# Nanobody side chains at a phosphohydrolase surface

The target is a metal-dependent phosphohydrolase from Zunongwangia.

Target sequence: MLIDEVKSYCEELLSSQSCKEMSFHNLEHTRDVVANIKTIGKSMGLSASFMEPVIIAGWFHDTGFLKSYKEHEKYSAVFAYQFLSAKDWPIEKIKIVTNCIQSTHMPQEPCCLEAEVLCDADIFHLGTSKFIGRNQLLRKEWEEKLRQQYGEESWLRLNIQFLSQQHFFTHYGRTILAQGKCQNINFLKNKLIKITKSASAKMKSNCA

Starting nanobody, numbered sequentially along the chain: EVQLVESGGGLVQAGGSLRLSCVASGILSDDDAMAWYRQPPGNERDWVATIFQELISYADSVKGRFTVSRDNAKNTLYLQMNSLEPEDTATYYCWDFFEDIWGQGTLVTVSS

All structures here are computed, and each change in binding comes from a model's assessment of the variant's interface, not from measurement.

## CDR2 and the charged rim

The first variant combines L55I and D100I. In the starting design, our initial template, CDR2's Leu55 rests against target Phe79 and CDR3's Asp100 forms a salt bridge with target Lys95. The pair is predicted to diminish binding sharply, and the model cannot place the binder reliably. Branching nearer the backbone may spoil the fit at 55, or a greasy side chain may suit the lysine's surroundings poorly.

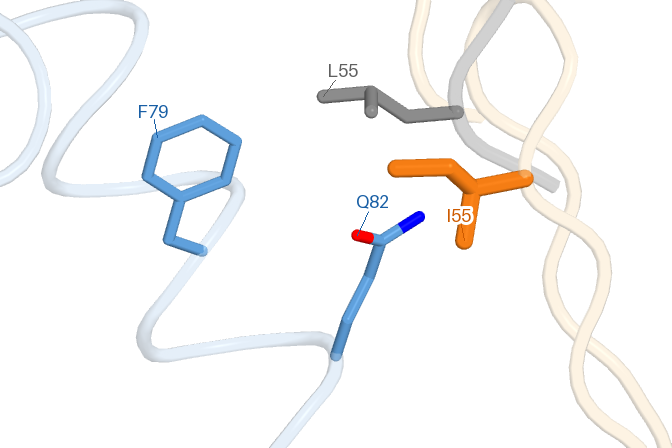
L55I near target Phe79 and Gln82, with the old side chain gray, the new one orange and target residues blue. The close-ups each come from a single predicted structure, whose polar contacts are dashed; the description keeps to bonds found in a majority of the models.

Next come D31A and D100S. Asp31, in CDR1, only grazes target Lys74, while Asp100 pairs with target Lys95. Predicted binding diminishes, with no dependable arrangement to inspect. Both edits remove negative charge near lysines, a plausible cause, though this variant cannot separate them.

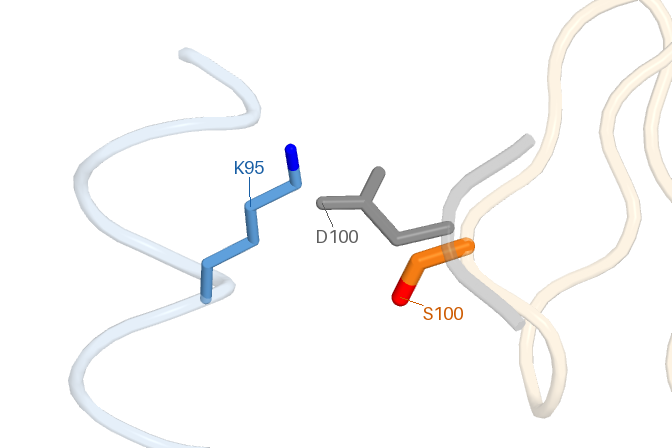
D100S beside target Lys95.

T50A shortens a CDR2 threonine lying against target Tyr81 and Gln82. Binding is predicted to stay about level, so the template stands. Alanine hardly reaches either residue, but framework Trp47 gains a hydrogen bond to Tyr81, which may compensate.

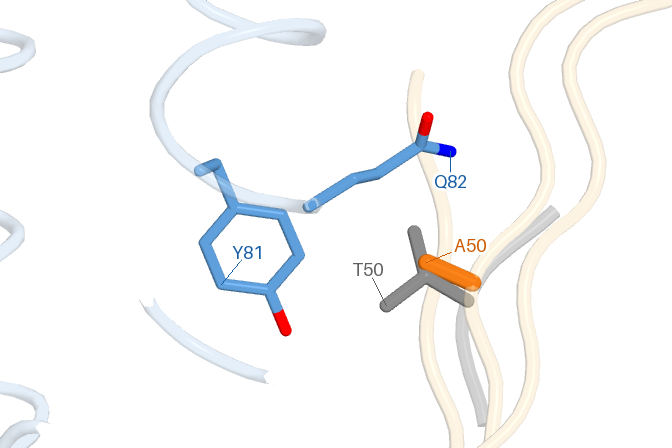
T50A beside target Tyr81 and Gln82.

D100S now appears alone, removing the charge paired with target Lys95. The prediction is essentially unchanged, and the edit is not kept. Serine only brushes the lysine, so the bridge seems dispensable, as exposed ion pairs often are. The earlier loss therefore points to D31A, alone or in combination.

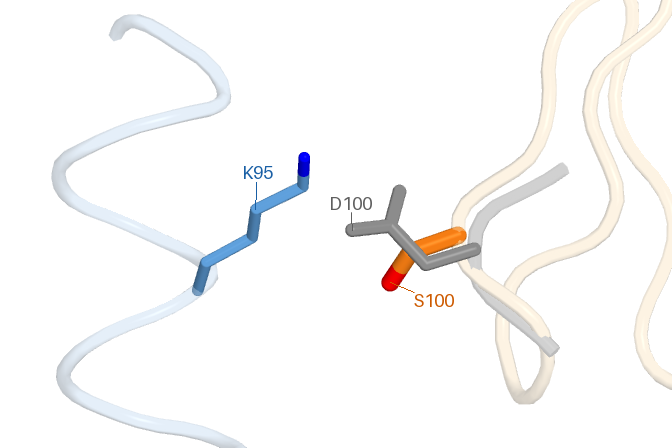
D100S and target Lys95.

S57G strips the side chain from a CDR2 serine that skims target Gln82. It makes little difference to predicted binding, and the template stays. Glycine remains marginally in touch, while binder Thr50 loses its Gln82 contact. This serine apparently contributes little.

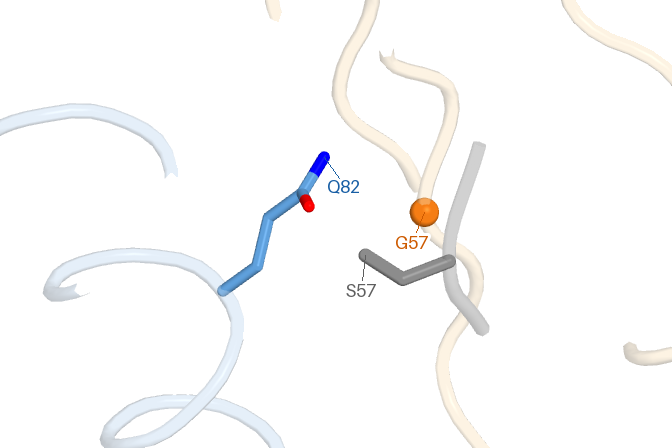
S57G beside target Gln82.

## The aromatic center and its neighbors

F52V and W95F shrink two aromatic residues. CDR2's Phe52 covers target Tyr75 and Val78, and CDR3's Trp95 meets target Tyr81, Ile91 and Lys95. Together the edits are predicted to diminish binding. Val52 retains only Val78, Phe95 only Ile91, and binder Phe97 loses target Ala77. Thinner coverage of the helical surface is a likely reason, although neither edit is isolated.

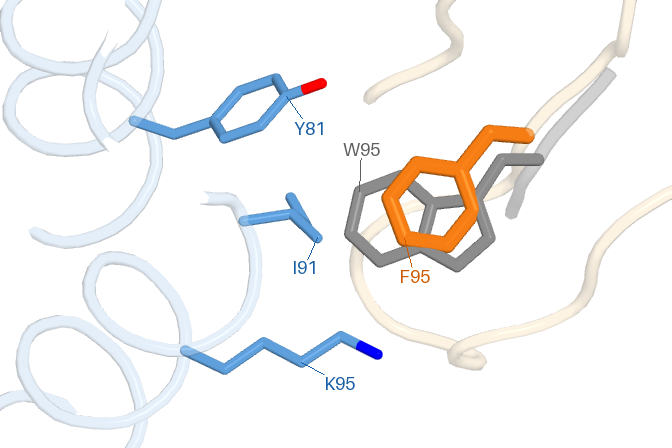
W95F with target Tyr81, Ile91 and Lys95.

F52L and F97Y alter the ring over target Tyr75 and Val78 and the CDR3 ring nestled among target Ala77, Val78, Tyr81 and Thr98. Predicted binding is greatly diminished, and the binder's position becomes uncertain. Leucine lacks a flat aromatic face, and tyrosine may force a hydroxyl into a snug, largely nonpolar site. Either could be responsible.

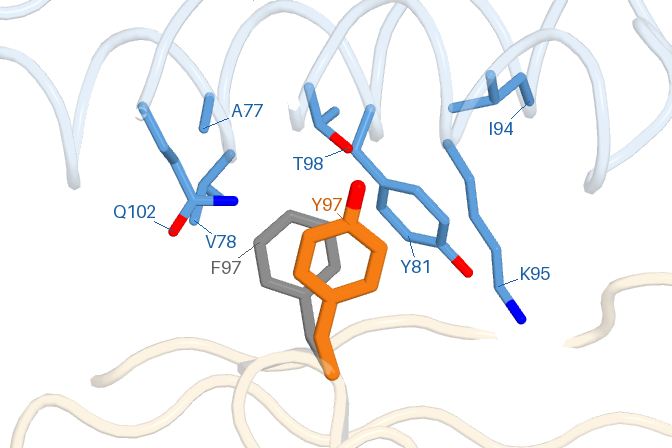
F97Y laid onto the template's pose, with target Ala77, Val78, Tyr81, Ile94, Lys95, Thr98 and Gln102.

S57P puts a rigid ring in place of the serine that skims target Gln82. No appreciable change in binding is predicted, and the template is retained. Proline sits more fully against Gln82, but binder Thr50 lets go of it, perhaps an even exchange.

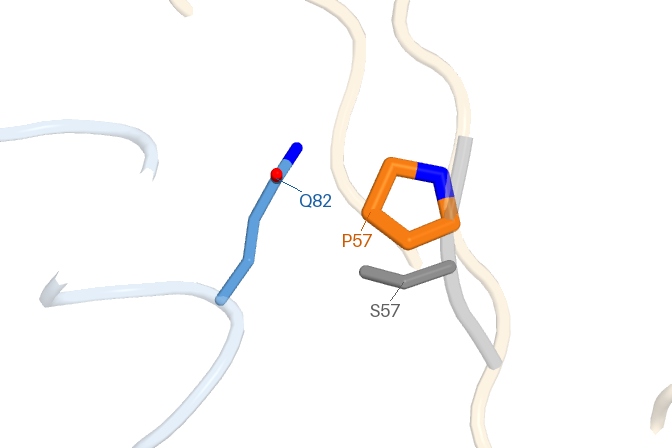
S57P beside target Gln82.

Q53H replaces a CDR2 glutamine that both leans on target Tyr75 and hydrogen-bonds to it. This edit is predicted to boost binding, and the variant becomes the template. Histidine keeps the contact without the hydrogen bond, and binder Leu55 now reaches Tyr75 too. Enclosing the tyrosine with a ring and a leucine seems worth more than the lost bond.

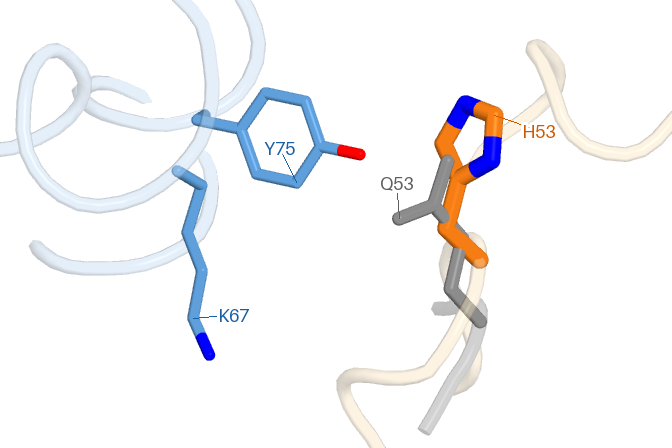
Q53H with target Lys67 and Tyr75.

The next variant carries I56N and F98L. Ile56, in CDR2, lightly touches target Gln82, and CDR3's Phe98 lies against target Lys74 and Gln102. The pair is predicted to diminish binding severely, leaving no trustworthy model of the complex. Leucine may cover those long side chains less well than a ring, or asparagine may unsettle CDR2.

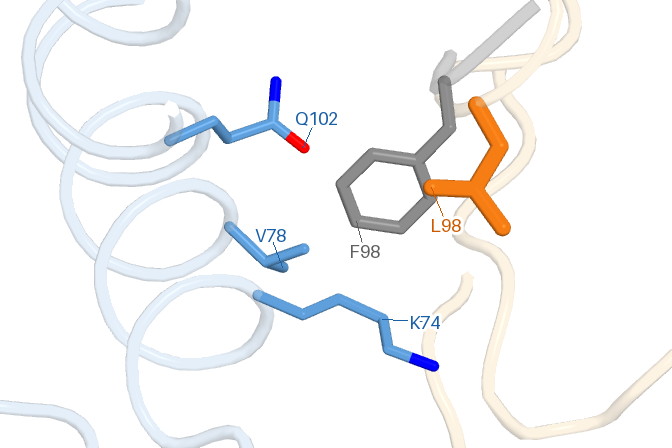
F98L with target Lys74, Val78 and Gln102.

A35K and I56T change two residues with only glancing contacts, CDR1's Ala35 with target Tyr81 and Ile56 with target Gln82. Here predicted binding diminishes steeply, and placement is again unreliable. A long, charged lysine may not fit where alanine sat. However, this variant and the previous one both make position 56 polar, so isoleucine could have a structural role.

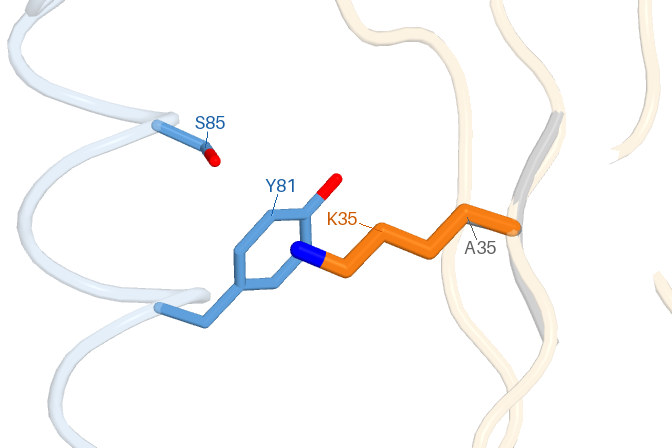
A35K laid onto the template's pose, near target Tyr81 and Ser85.

F52V returns alongside F98H. In this template Phe52 spans target Lys74, Tyr75 and Val78, while Phe98 meets target Lys74 and Gln102. The combination is predicted to diminish binding drastically, and no convincing complex emerges. Both replacements offer less nonpolar surface around Lys74, which may explain the loss without showing which matters more.

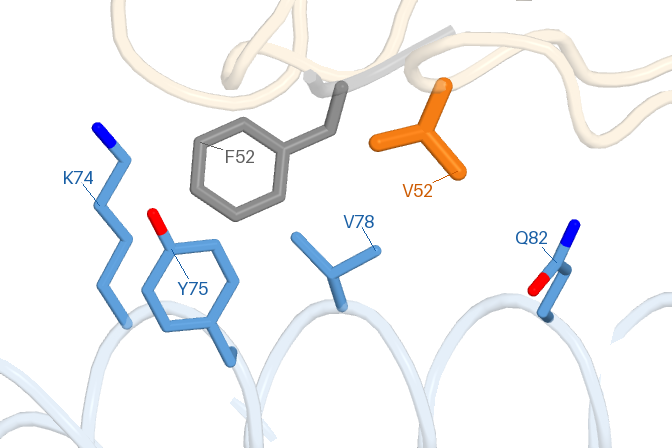
F52V with target Lys74, Tyr75, Val78 and Gln82.

F52Y adds a hydroxyl to that same ring over target Lys74, Tyr75 and Val78, and E54D shortens the CDR2 acid paired with target Lys67. A boost in binding is predicted, and both edits enter the template. Tyr52 preserves the ring's contacts, Asp54 preserves the salt bridge, and binder Asp31 gains a bridge to Lys74. A small adjustment of the loops may improve charge pairing, but neither edit can claim sole credit.

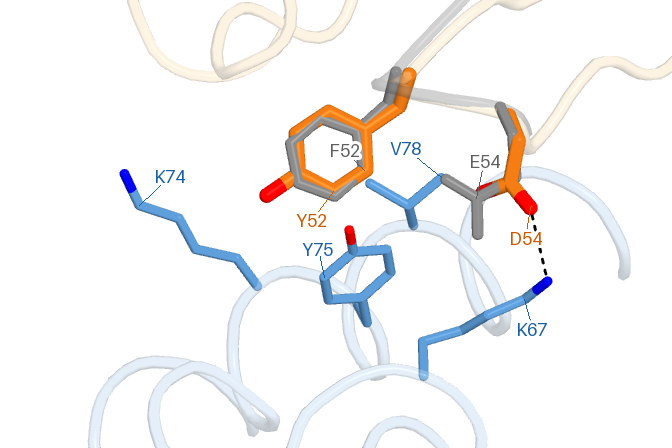
F52Y and E54D with target Lys67, Lys74, Tyr75 and Val78.

## CDR3 and the surface around target Tyr81 and Gln82

E99K reverses the charge of a CDR3 residue that has no steady contact with the target. The reversal is predicted to boost binding and is carried forward. Lysine makes no lasting contact either, so the contacts do not explain the gain. An indirect effect on loop shape is possible.

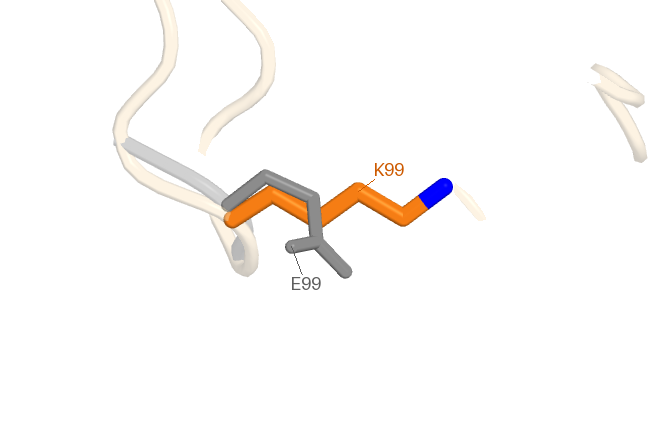
E99K, with no target residue close enough to draw.

S57G is tried on this template, where Ser57 now sits against target Gln82. Predicted binding holds roughly steady, and serine stays. Glycine makes only faint contact, again suggesting that little depends on the serine's side chain.

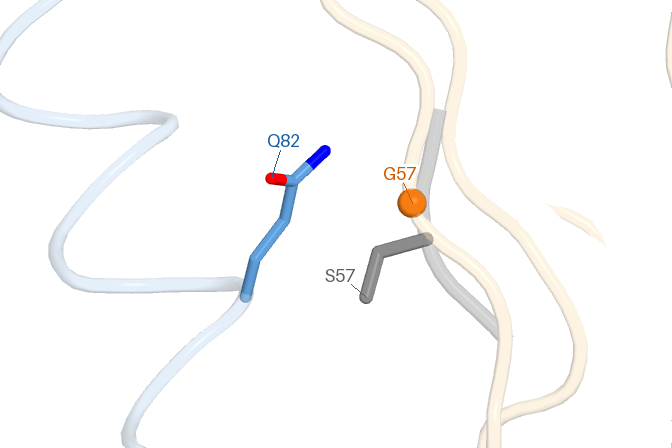
S57G and target Gln82.

S57N and W95M replace the serine against target Gln82 and the tryptophan against target Tyr81, Ile91 and Lys95. Jointly they are predicted to boost binding, and both are kept. Asn57 maintains the Gln82 contact, whereas Met95 only brushes Tyr81 and Ile91. Binder Phe97 gains Ile91 and Lys95 and cedes target Ala77 to binder Phe98, while framework Tyr37 and Trp47 lose close packing with Tyr81. Flexible methionine may let Phe97 settle into room that tryptophan occupied, although Asn57 could also contribute.

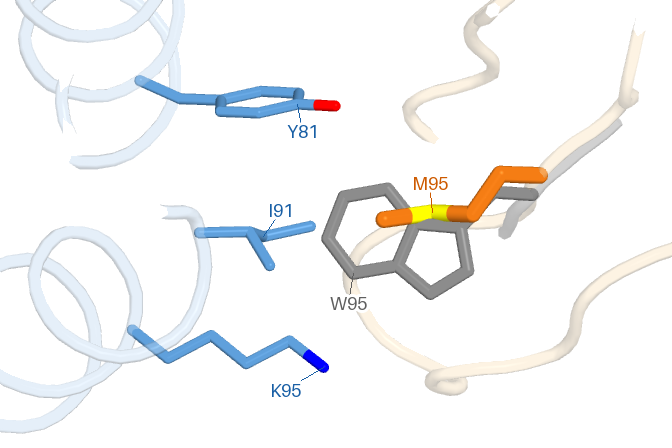
W95M with target Tyr81, Ile91 and Lys95.

## The interface as a whole

That variant is the best overall. It carries F52Y, Q53H, E54D, S57N, W95M and E99K, which together are predicted to boost binding greatly over the start, with a confidently modelled interface.

Final sequence: EVQLVESGGGLVQAGGSLRLSCVASGILSDDDAMAWYRQPPGNERDWVATIYHDLINYADSVKGRFTVSRDNAKNTLYLQMNSLEPEDTATYYCMDFFKDIWGQGTLVTVSS

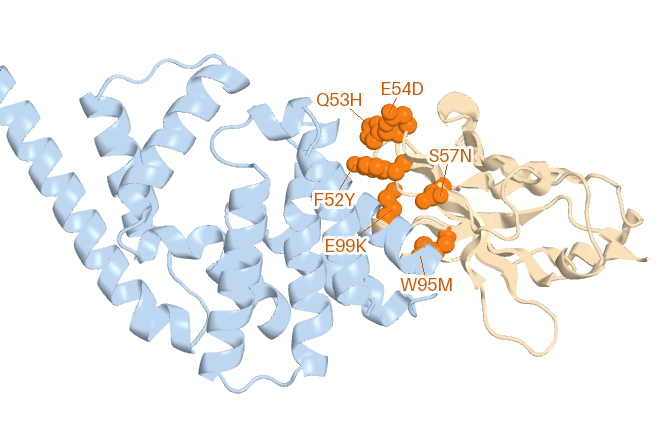
The final complex, with the target pale blue, the binder pale orange and side chains that differ from the start as orange spheres.

The predictions favor broad ring contacts across this helical surface. Binder Tyr52 covers target Lys74, Tyr75 and Val78, with His53 and Leu55 also around Tyr75. Binder Phe97 lies among target Tyr81, Ile91, Ile94, Lys95 and Thr98, and Phe98 meets target Lys74, Ala77, Val78 and Gln102. The framework adds support that no edit tested: Tyr37 hydrogen-bonds to target Tyr81, Trp47 covers target Ser85 and Ala86, and Trp102 touches target Ile91.

At the rim, the favored design has acids at binder positions 31 and 54, facing target Lys74 and Lys67, while the bridge from Asp100 appears optional. Binder positions 50 and 57 tolerate smaller side chains, position 95 can take methionine, and lysine is preferred to glutamate at 99 for unclear reasons.

The predictions discourage valine or leucine at binder position 52, replacing Phe97 or Phe98, polar residues at 56, lysine at 35, losing Asp31, and isoleucine at 55 or 100. Each of these warnings comes from paired edits, so it marks a risk rather than an isolated cause.